Designing a minibinder against an SRPBCC family protein

The target is an SRPBCC family protein from Nitrogeniibacter mangrovi.

Target sequence: MTFSRIAKAGAALACAGFALGASAAGTLSVDASTLLKAPPAAVWHTVGNFGDLNWHPVIASTEIIKGKAGHAGATRKLTTQDGAVIVEEELSQDNAHRKYAYRIVESPLPVTDYVSELEVTPEGKGSRVSWRSHFKAKEGVSDADAHDAIAGIYSAGFEALQKQFAPAGH

Starting binder: DDEELLKYVRFLKLLIYVQLLLRDEPSPETKRVTVRLSDGRVYEVTFSASARVDGDGKTVEVEVRIRRIQ

This is the structural model for those sequences.
């Protein structure tokens, strides 16, 4: 019993070190989703516009500062409710499958090499919104803290969407 | 520098504030993070958050304590 735990821990550390080294290559991920009781087209109308992230409760404004939203190379300047700035570049837009990908160019978040995808899929009579990313923790920030910062952003966005798309009566 | 620390701290404070504002049944919570600045200084940042629901609205408070630990 102790033998299998030590072997697992040792093998997991060595295999996790090698597997995490290979798959992680210094990379963290968040893969989160929420179910909404609205059809995919309605949800995509809200979340599928790279030029408008104002549905997210920490965002006060969204401005396209380069390119054209919905096209690779578009760049958005997000201003948070407390005046911080996040700059992001759109990497792809696929309206047929209701997904777009983007990266962080500049932010106060404790991450580097951040790439993410937002996707809306049909599920039952409603929709699933999926938000998934890969990134590294900035030097001086633990992996857990960097992960939790990104997971918290997605959770806050999902809570706002749940309220917006709640059945009659909120 | 201290600007880098404060930008991160302010963003986390806003995120915690928004999360509590949105929750129907918020409870007090404490979150701690450790930040090492580029010059080697290390800080522990503690967020103490609570919400009080009054008949007419919700009051959310987030207290931030910053302590140098290295």
């Amino acid at each position: 019993m102790t033998f299998s735990r030590i072997a697992k821990a040792g093998a997991a550390l060595a295999c996790a070190g090698f597997a995490l080294g290979a798959s992680a290559a210094g990379t963290l991920s968040v893969d989160a989703s929420t179910l909404l009781k609205a059809p995919p087209a309605a949800v995509w109308h809200t979340v599928g516009n790279f030029g408008d992230l104002n549905w997210h409760p920490v965002i006060a404004s969204t401005e396209i500062i380069k390119g054209k939203a919905g096209h690779a190379g578009a760049t958005r300047k997000l201003t948070t409710q407390d005046g911080a700035v996040i700059v992001e570049e759109e990497l792809s837009q696929d309206n047929a499958h209701r997904k777009y990908a983007y990266r962080i160019v500049e932010s106060p978040l404790p991450v580097t090499d951040y790439v993410s995808e937002l996707e809306v899929t049909p599920e039952g009579k409603g929709s699933r919104v999926s938000w998934r990313s890969h990134f590294k923790a900035k030097e001086g920030v633990s992996d857990a803290d960097a992960h939790d910062a990104i997971a918290g952003i997605y959770s806050a966005g999902f809570e706002a969407l749940q309220k917006q798309f709640a059945p009659a009566g909120h | 520098d201290d600007e880098e620390l404060l930008k991160y701290v302010r963003f986390l404070k806003l995120l915690i504030y928004v999360q509590l504002l949105l929750r129907d049944e918020p409870s007090p919570e404490t979150k701690r993070v450790t930040v090492r600045l580029s010059d080697g200084r290390v800080y522990e940042v503690t967020f103490s958050a609570s919400a009080r629901v009054d008949g007419d609205g919700k009051t959310v408070e987030v207290e931030v304590r910053i302590r140098r630990i290295q």

Every structure and every effect on binding described here is a computed prediction, not a measurement.

The first candidate is D24P/K31G/V35Y/T59E. Binder residues D24, in a loop, and K31, in the first strand, form salt bridges with target K163 and D148, respectively. V35 grazes target G140, and T59 makes no lasting contact. Is this a neutral change as far as binding goes? No, it is predicted to be highly detrimental. The binder has no dependable placement on the target. Losing the bridges may be responsible, but no mutation can be singled out.

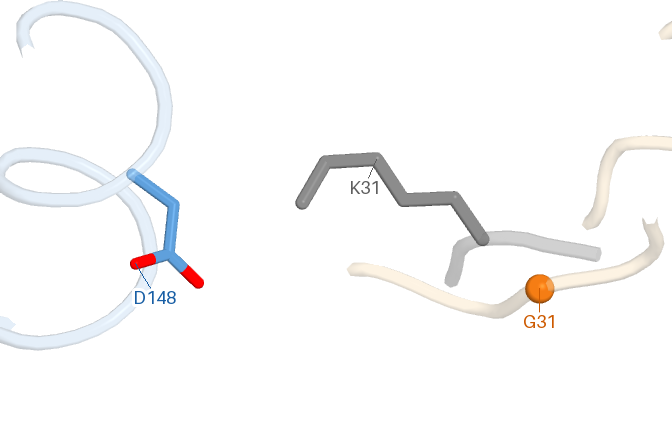
K31G beside target D148, overlaid on the earlier pose, with the old side chain gray, the new one orange and target residues blue. These views use one predicted model apiece and draw its polar contacts as dashes; only those that persist from model to model count as bonds in the text.

Take K31F alone, again replacing the lysine that pairs with target D148. Can you tell me if it compromises binding? Yes, predicted binding is severely compromised, and the placement is uncertain. A neutral ring cannot complement a carboxylate, so the charge pair probably matters.

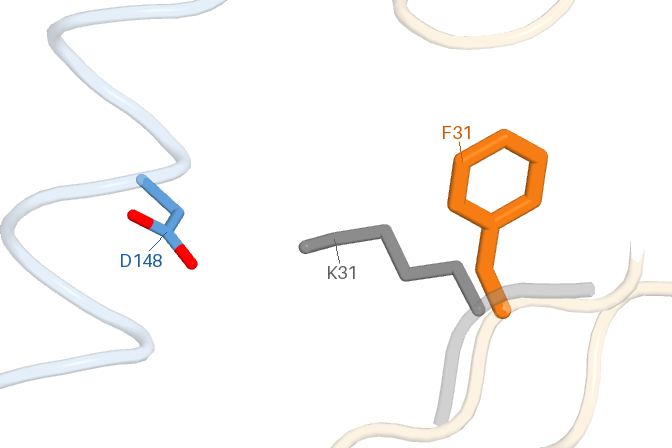
K31F beside target D148, overlaid on the earlier pose.

Y8W/L14Y/L15E/T34R reaches into the binder's first helix. Y8 rests on target P110, L14 on target V58, Q81 and D82, and L15 on target G152 and I153, while T34 hydrogen-bonds through its backbone to target D145. Is binding impaired? Yes, greatly, according to the prediction, which finds no convincing arrangement. Putting a charge against the nonpolar target I153 is one suspect among several.

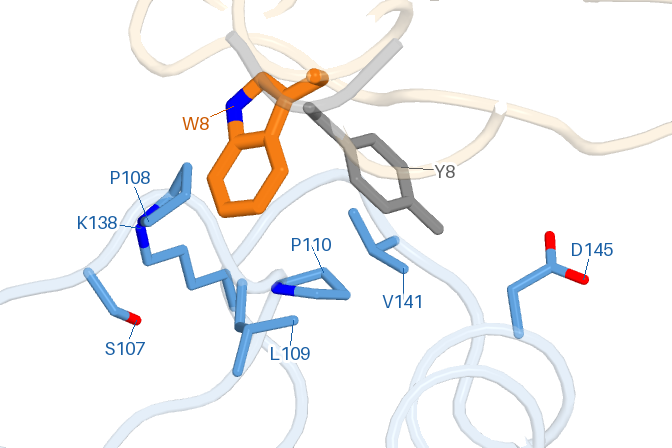
Y8W near target P108, P110 and V141, overlaid on the earlier pose.

Y8R changes only the tyrosine lying on target P110. Does it weaken or strengthen binding? It weakens it sharply in the prediction, leaving the docking unresolved. Aromatic rings stack well on proline, and a flexible, charged arginine is probably a poor substitute.

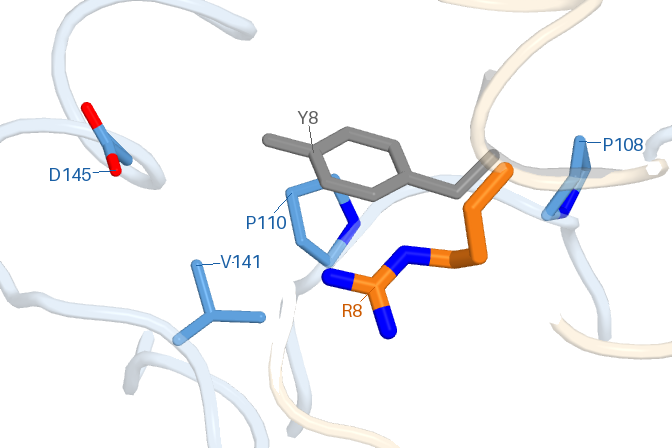
Y8R near target P110 and V141, overlaid on the earlier pose.

In K7L/V18T/R32N/R36E, binder V18 sits against target P57 and V58, and R36 lies on target G140, joined to it by a backbone hydrogen bond. K7 and R32 only brush target P108 and D145, respectively. Is the change neutral? No, the expected loss is large, and no reliable complex emerges. Threonine's hydroxyl may suit the nonpolar patch poorly, though the other mutations could equally be responsible.

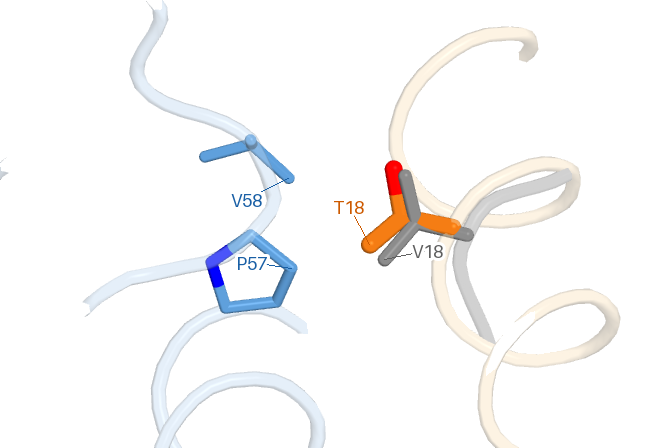
V18T beside target P57 and V58.

K31Y returns to the binder's salt bridge with target D148, this time with a ring that can donate a hydrogen bond. Tell me, does it compromise binding? Yes, modelled binding falls steeply, with no settled position. Glycine, phenylalanine and tyrosine all lack the positive charge, which is the simplest explanation for their shared result.

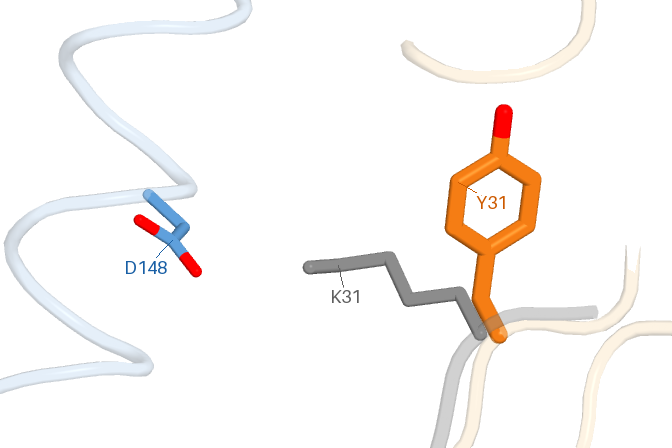
K31Y beside target D148, overlaid on the earlier pose.

Consider F11L/L14K/R23L/T34I. Binder F11 nestles among target V58, T80, P108, L109 and I153, with L14 nearby on target V58, Q81 and D82. R23 forms a salt bridge with target E159, and T34 has its backbone bond to target D145. Is binding impaired? Yes, it is predicted to be badly impaired, and the binder's location is unclear. Shrinking a pocket residue and removing a charge pair could each be costly, but their effects are not separated.

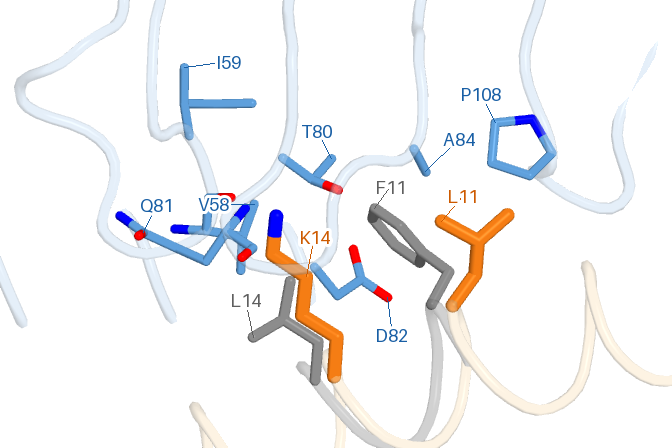
F11L and L14K near target V58, T80, Q81, D82 and P108, overlaid on the earlier pose.

Y8F/V18Y/Q19M/T34S alters the binder's contacts with target P110 (Y8), P57 and V58 (V18), the G152 backbone (a hydrogen bond from Q19) and D145 (T34). Does it weaken or strengthen binding? It weakens it greatly, as computed, and no trustworthy complex forms. Tyrosine is much bulkier than valine and may crowd the interface, though that remains a guess.

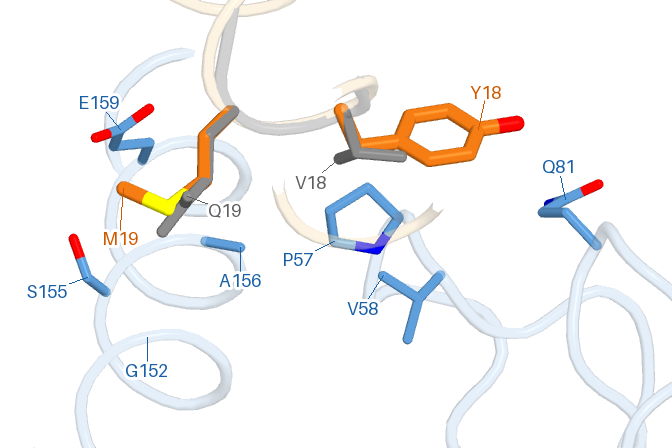
Q19M and V18Y near target P57, V58, G152 and A156, overlaid on the earlier pose.

D24E lengthens the binder's acidic partner for target K163 by one methylene. Is that neutral for binding? No, the predicted penalty is large, and the placement becomes doubtful. Charge alone is evidently not enough. Aspartate may set the reach of the bridge or the shape of the loop, either of which the earlier proline could also upset.

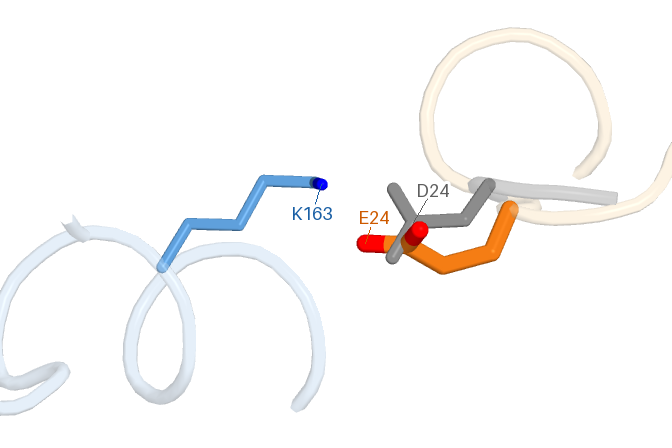
D24E beside target K163, overlaid on the earlier pose.

Still working from the starting binder, Q19L removes the helix glutamine's hydrogen bond to the backbone of target G152. Tell me, does that compromise binding? It doesn't; predicted binding is much stronger. L19 now lies against S155 and A156 on a target helix. These small residues probably leave a surface that leucine covers well, without the cost of stripping water from an amide. Methionine here came with other mutations, so its own effect is unknown. The Q19L candidate becomes the current lead.

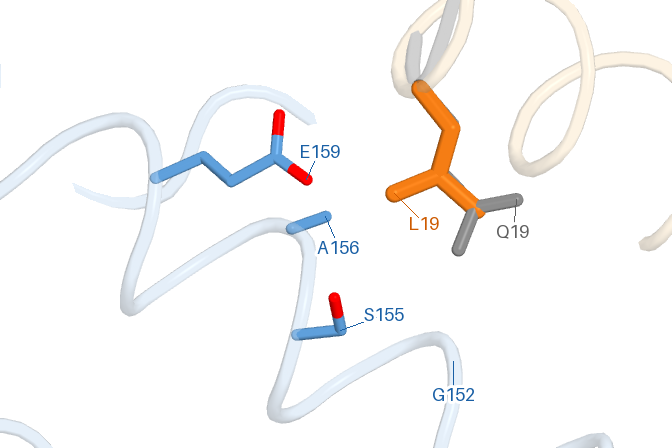
Q19L near target G152, S155 and A156, with the old binder overlaid on the new pose.

In the current lead, L22 ends the helix, touching target P57, A156, E159 and K163 and hydrogen-bonding to that lysine through its backbone. Is binding impaired by L22N? Yes, heavily in the model, which cannot place the binder with confidence. Asparagine retains the backbone atoms, so the likely loss is leucine's nonpolar fit.

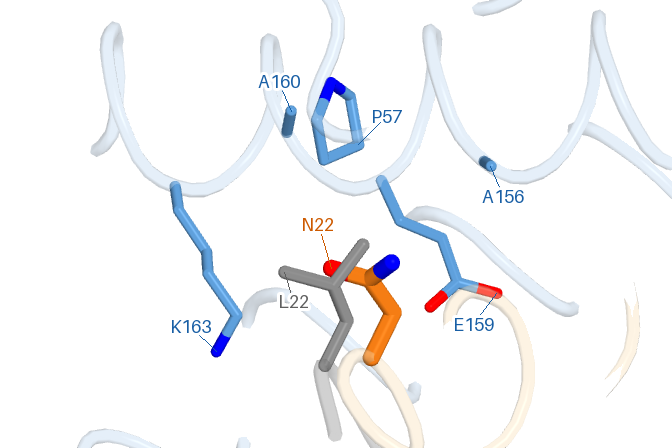
L22N among target P57, A156, E159 and K163, overlaid on the earlier pose.

L22Y puts a large ring in that same spot between target P57 and the helix bearing target K163. Does it weaken or strengthen binding? It is predicted to weaken it greatly, again without a dependable arrangement. Together with asparagine, this suggests that the site needs leucine's size and shape as well as its greasiness.

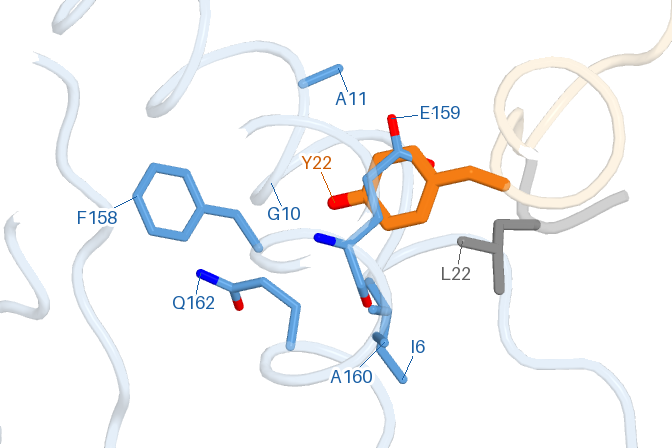
L22Y near target F158, E159, A160 and Q162, overlaid on the earlier pose.

F11M swaps the binder ring enclosed by target V58, T80, P108, L109 and I153 for another hydrophobic side chain. Is it neutral? No, it is expected to be very detrimental, and the docking is uncertain. The pocket probably favors a broad, rigid ring, which neither methionine nor the earlier leucine supplies.

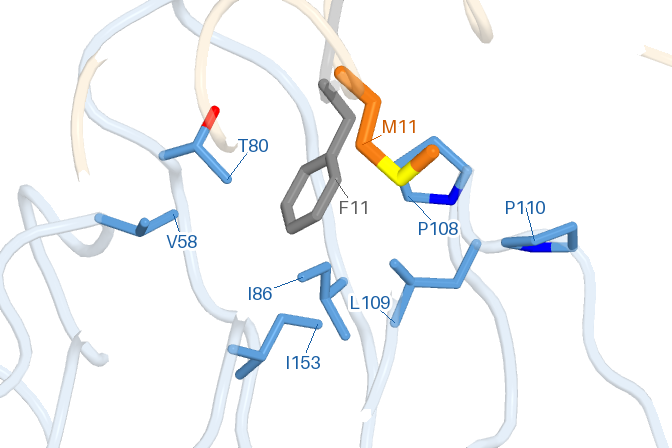
F11M among target V58, T80, P108, L109 and I153, overlaid on the earlier pose.

V35I adds a methylene to a binder strand residue that just skims target G140 and V141. Can you tell me if it compromises binding? Yes, computed binding drops a long way, with no clear placement. Such faint contacts do not explain the loss.

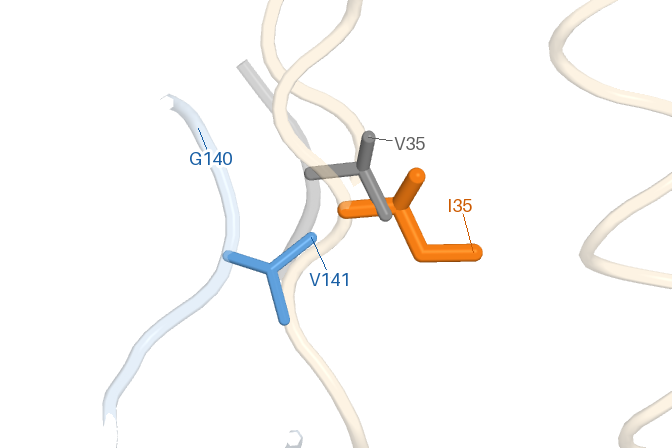
V35I beside target G140 and V141, overlaid on the earlier pose.

R10K keeps the positive charge of a binder helix residue that only lightly meets target D82. Is binding impaired? Yes, severely in the prediction, and the complex is poorly defined. Here too, the contacts offer little explanation.

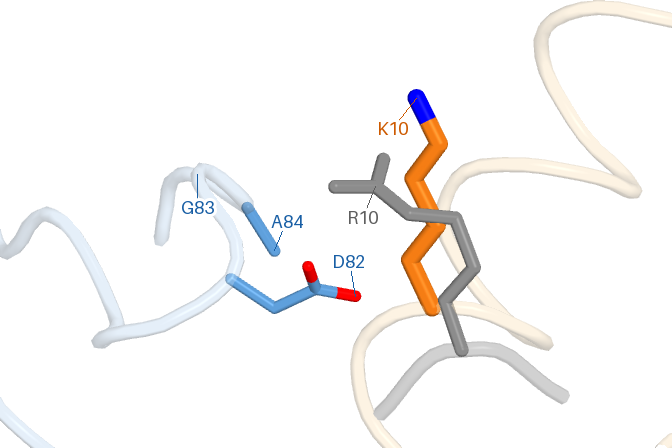
R10K near target D82, G83 and A84.

L14T shortens the leucine that, in the current lead, leans on Q81 and D82 in a target loop. Does it weaken or strengthen binding? It weakens predicted binding by a wide margin. T14 still touches target D82 but loses Q81. Threonine probably covers less of the loop, and it is also a poorer helix former. The earlier tyrosine and lysine fit a preference for leucine, though neither was tried alone.

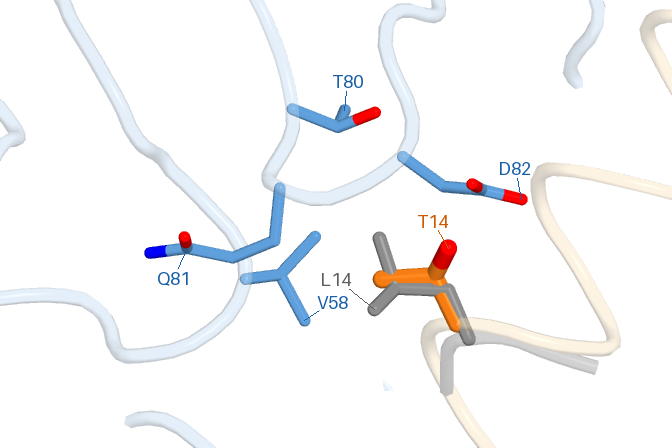
L14T near target V58, T80, Q81 and D82.

V33I slightly enlarges the binder strand residue resting on target D145. Is this a neutral change? No, it is predicted to be beneficial. I33 keeps that contact, and binder Y8 now also reaches target V141. Isoleucine retains the branching that suits a strand, and its extra carbon may settle the neighboring packing. The current lead now carries Q19L/V33I.

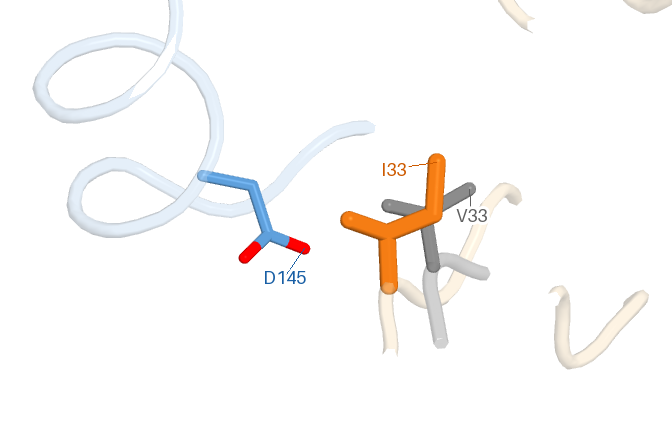
V33I beside target D145.

In L20M/L21Q/E29Y/V35Y, binder L20, L21 and E29 have no persistent contact with the target, while V35 skims target G140 and V141. Tell me, does this compromise binding? It doesn't; modelled binding strengthens. Y35 rests on target V141, while M20, Q21 and Y29 still make no lasting contact. Elsewhere, binder L12 gains target A149, and binder L22 trades target E159 for A160.

The tyrosine ring may offer a useful surface that isoleucine did not, but V35Y is never tried alone, and it also appeared in the unsuccessful first candidate. The credit belongs to the set, and all of it is kept.

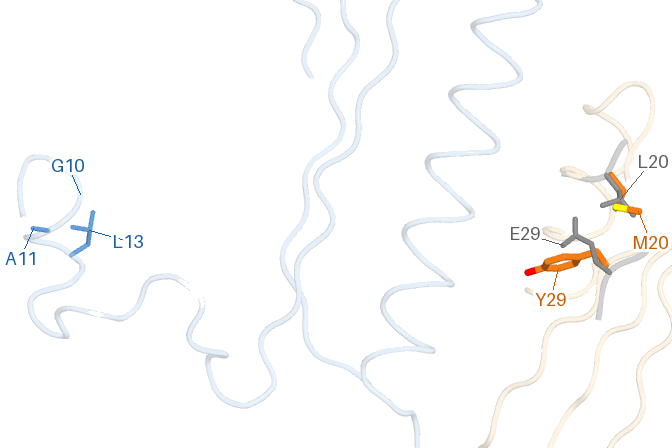
E29Y and L20M, with target G10, A11 and L13.

The best design overall is therefore Q19L/L20M/L21Q/E29Y/V33I/V35Y, which has a confidently modelled interface and is predicted to bind far better than the starting binder.

Final binder: DDEELLKYVRFLKLLIYVLMQLRDEPSPYTKRITYRLSDGRVYEVTFSASARVDGDGKTVEVEVRIRRIQ

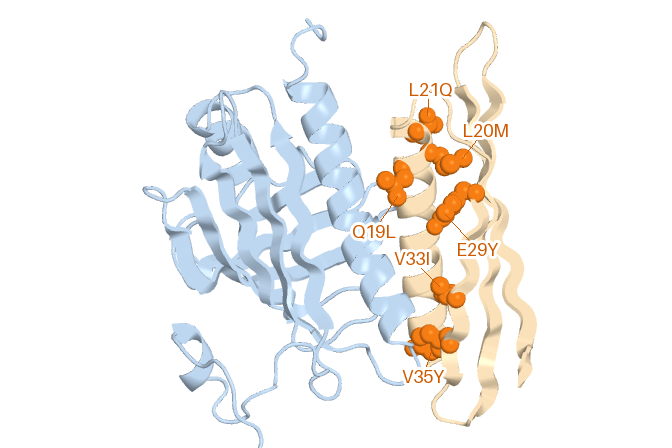
The final complex, with the target pale blue, the binder pale orange and the side chains that differ from the start as orange spheres.

So what does this target want? The predictions favor a binder helix with a closely fitted, largely nonpolar face. That means phenylalanine at 11 in the pocket around target L109 and I153, tyrosine at 8 on target P110, and leucine at 14 against target Q81 and D82. Leucines at 19 and 22 cover the target helix around A156, with Q19L giving the largest predicted gain. Binder L12, L15 and V18 complete the face, though none is tested alone.

Around that face, the predictions favor complementary charges: binder K31 for target D148, binder D24 for target K163 and, less directly tested, binder R23 for target E159. The binder's strand contributes backbone hydrogen bonds from T34 to target D145 and from R36 to target G140, with isoleucine preferred over valine at 33 and tyrosine at 35 fitting in the final combination.

The predictions argue against removing the charge at 31, replacing the rings at 8 and 11 with flexible chains, and putting small polar residues at 14 or 22 or a bulky ring at 22. They also discourage assuming that a similar side chain is safe, since D24E, R10K and V35I each carry a large predicted cost.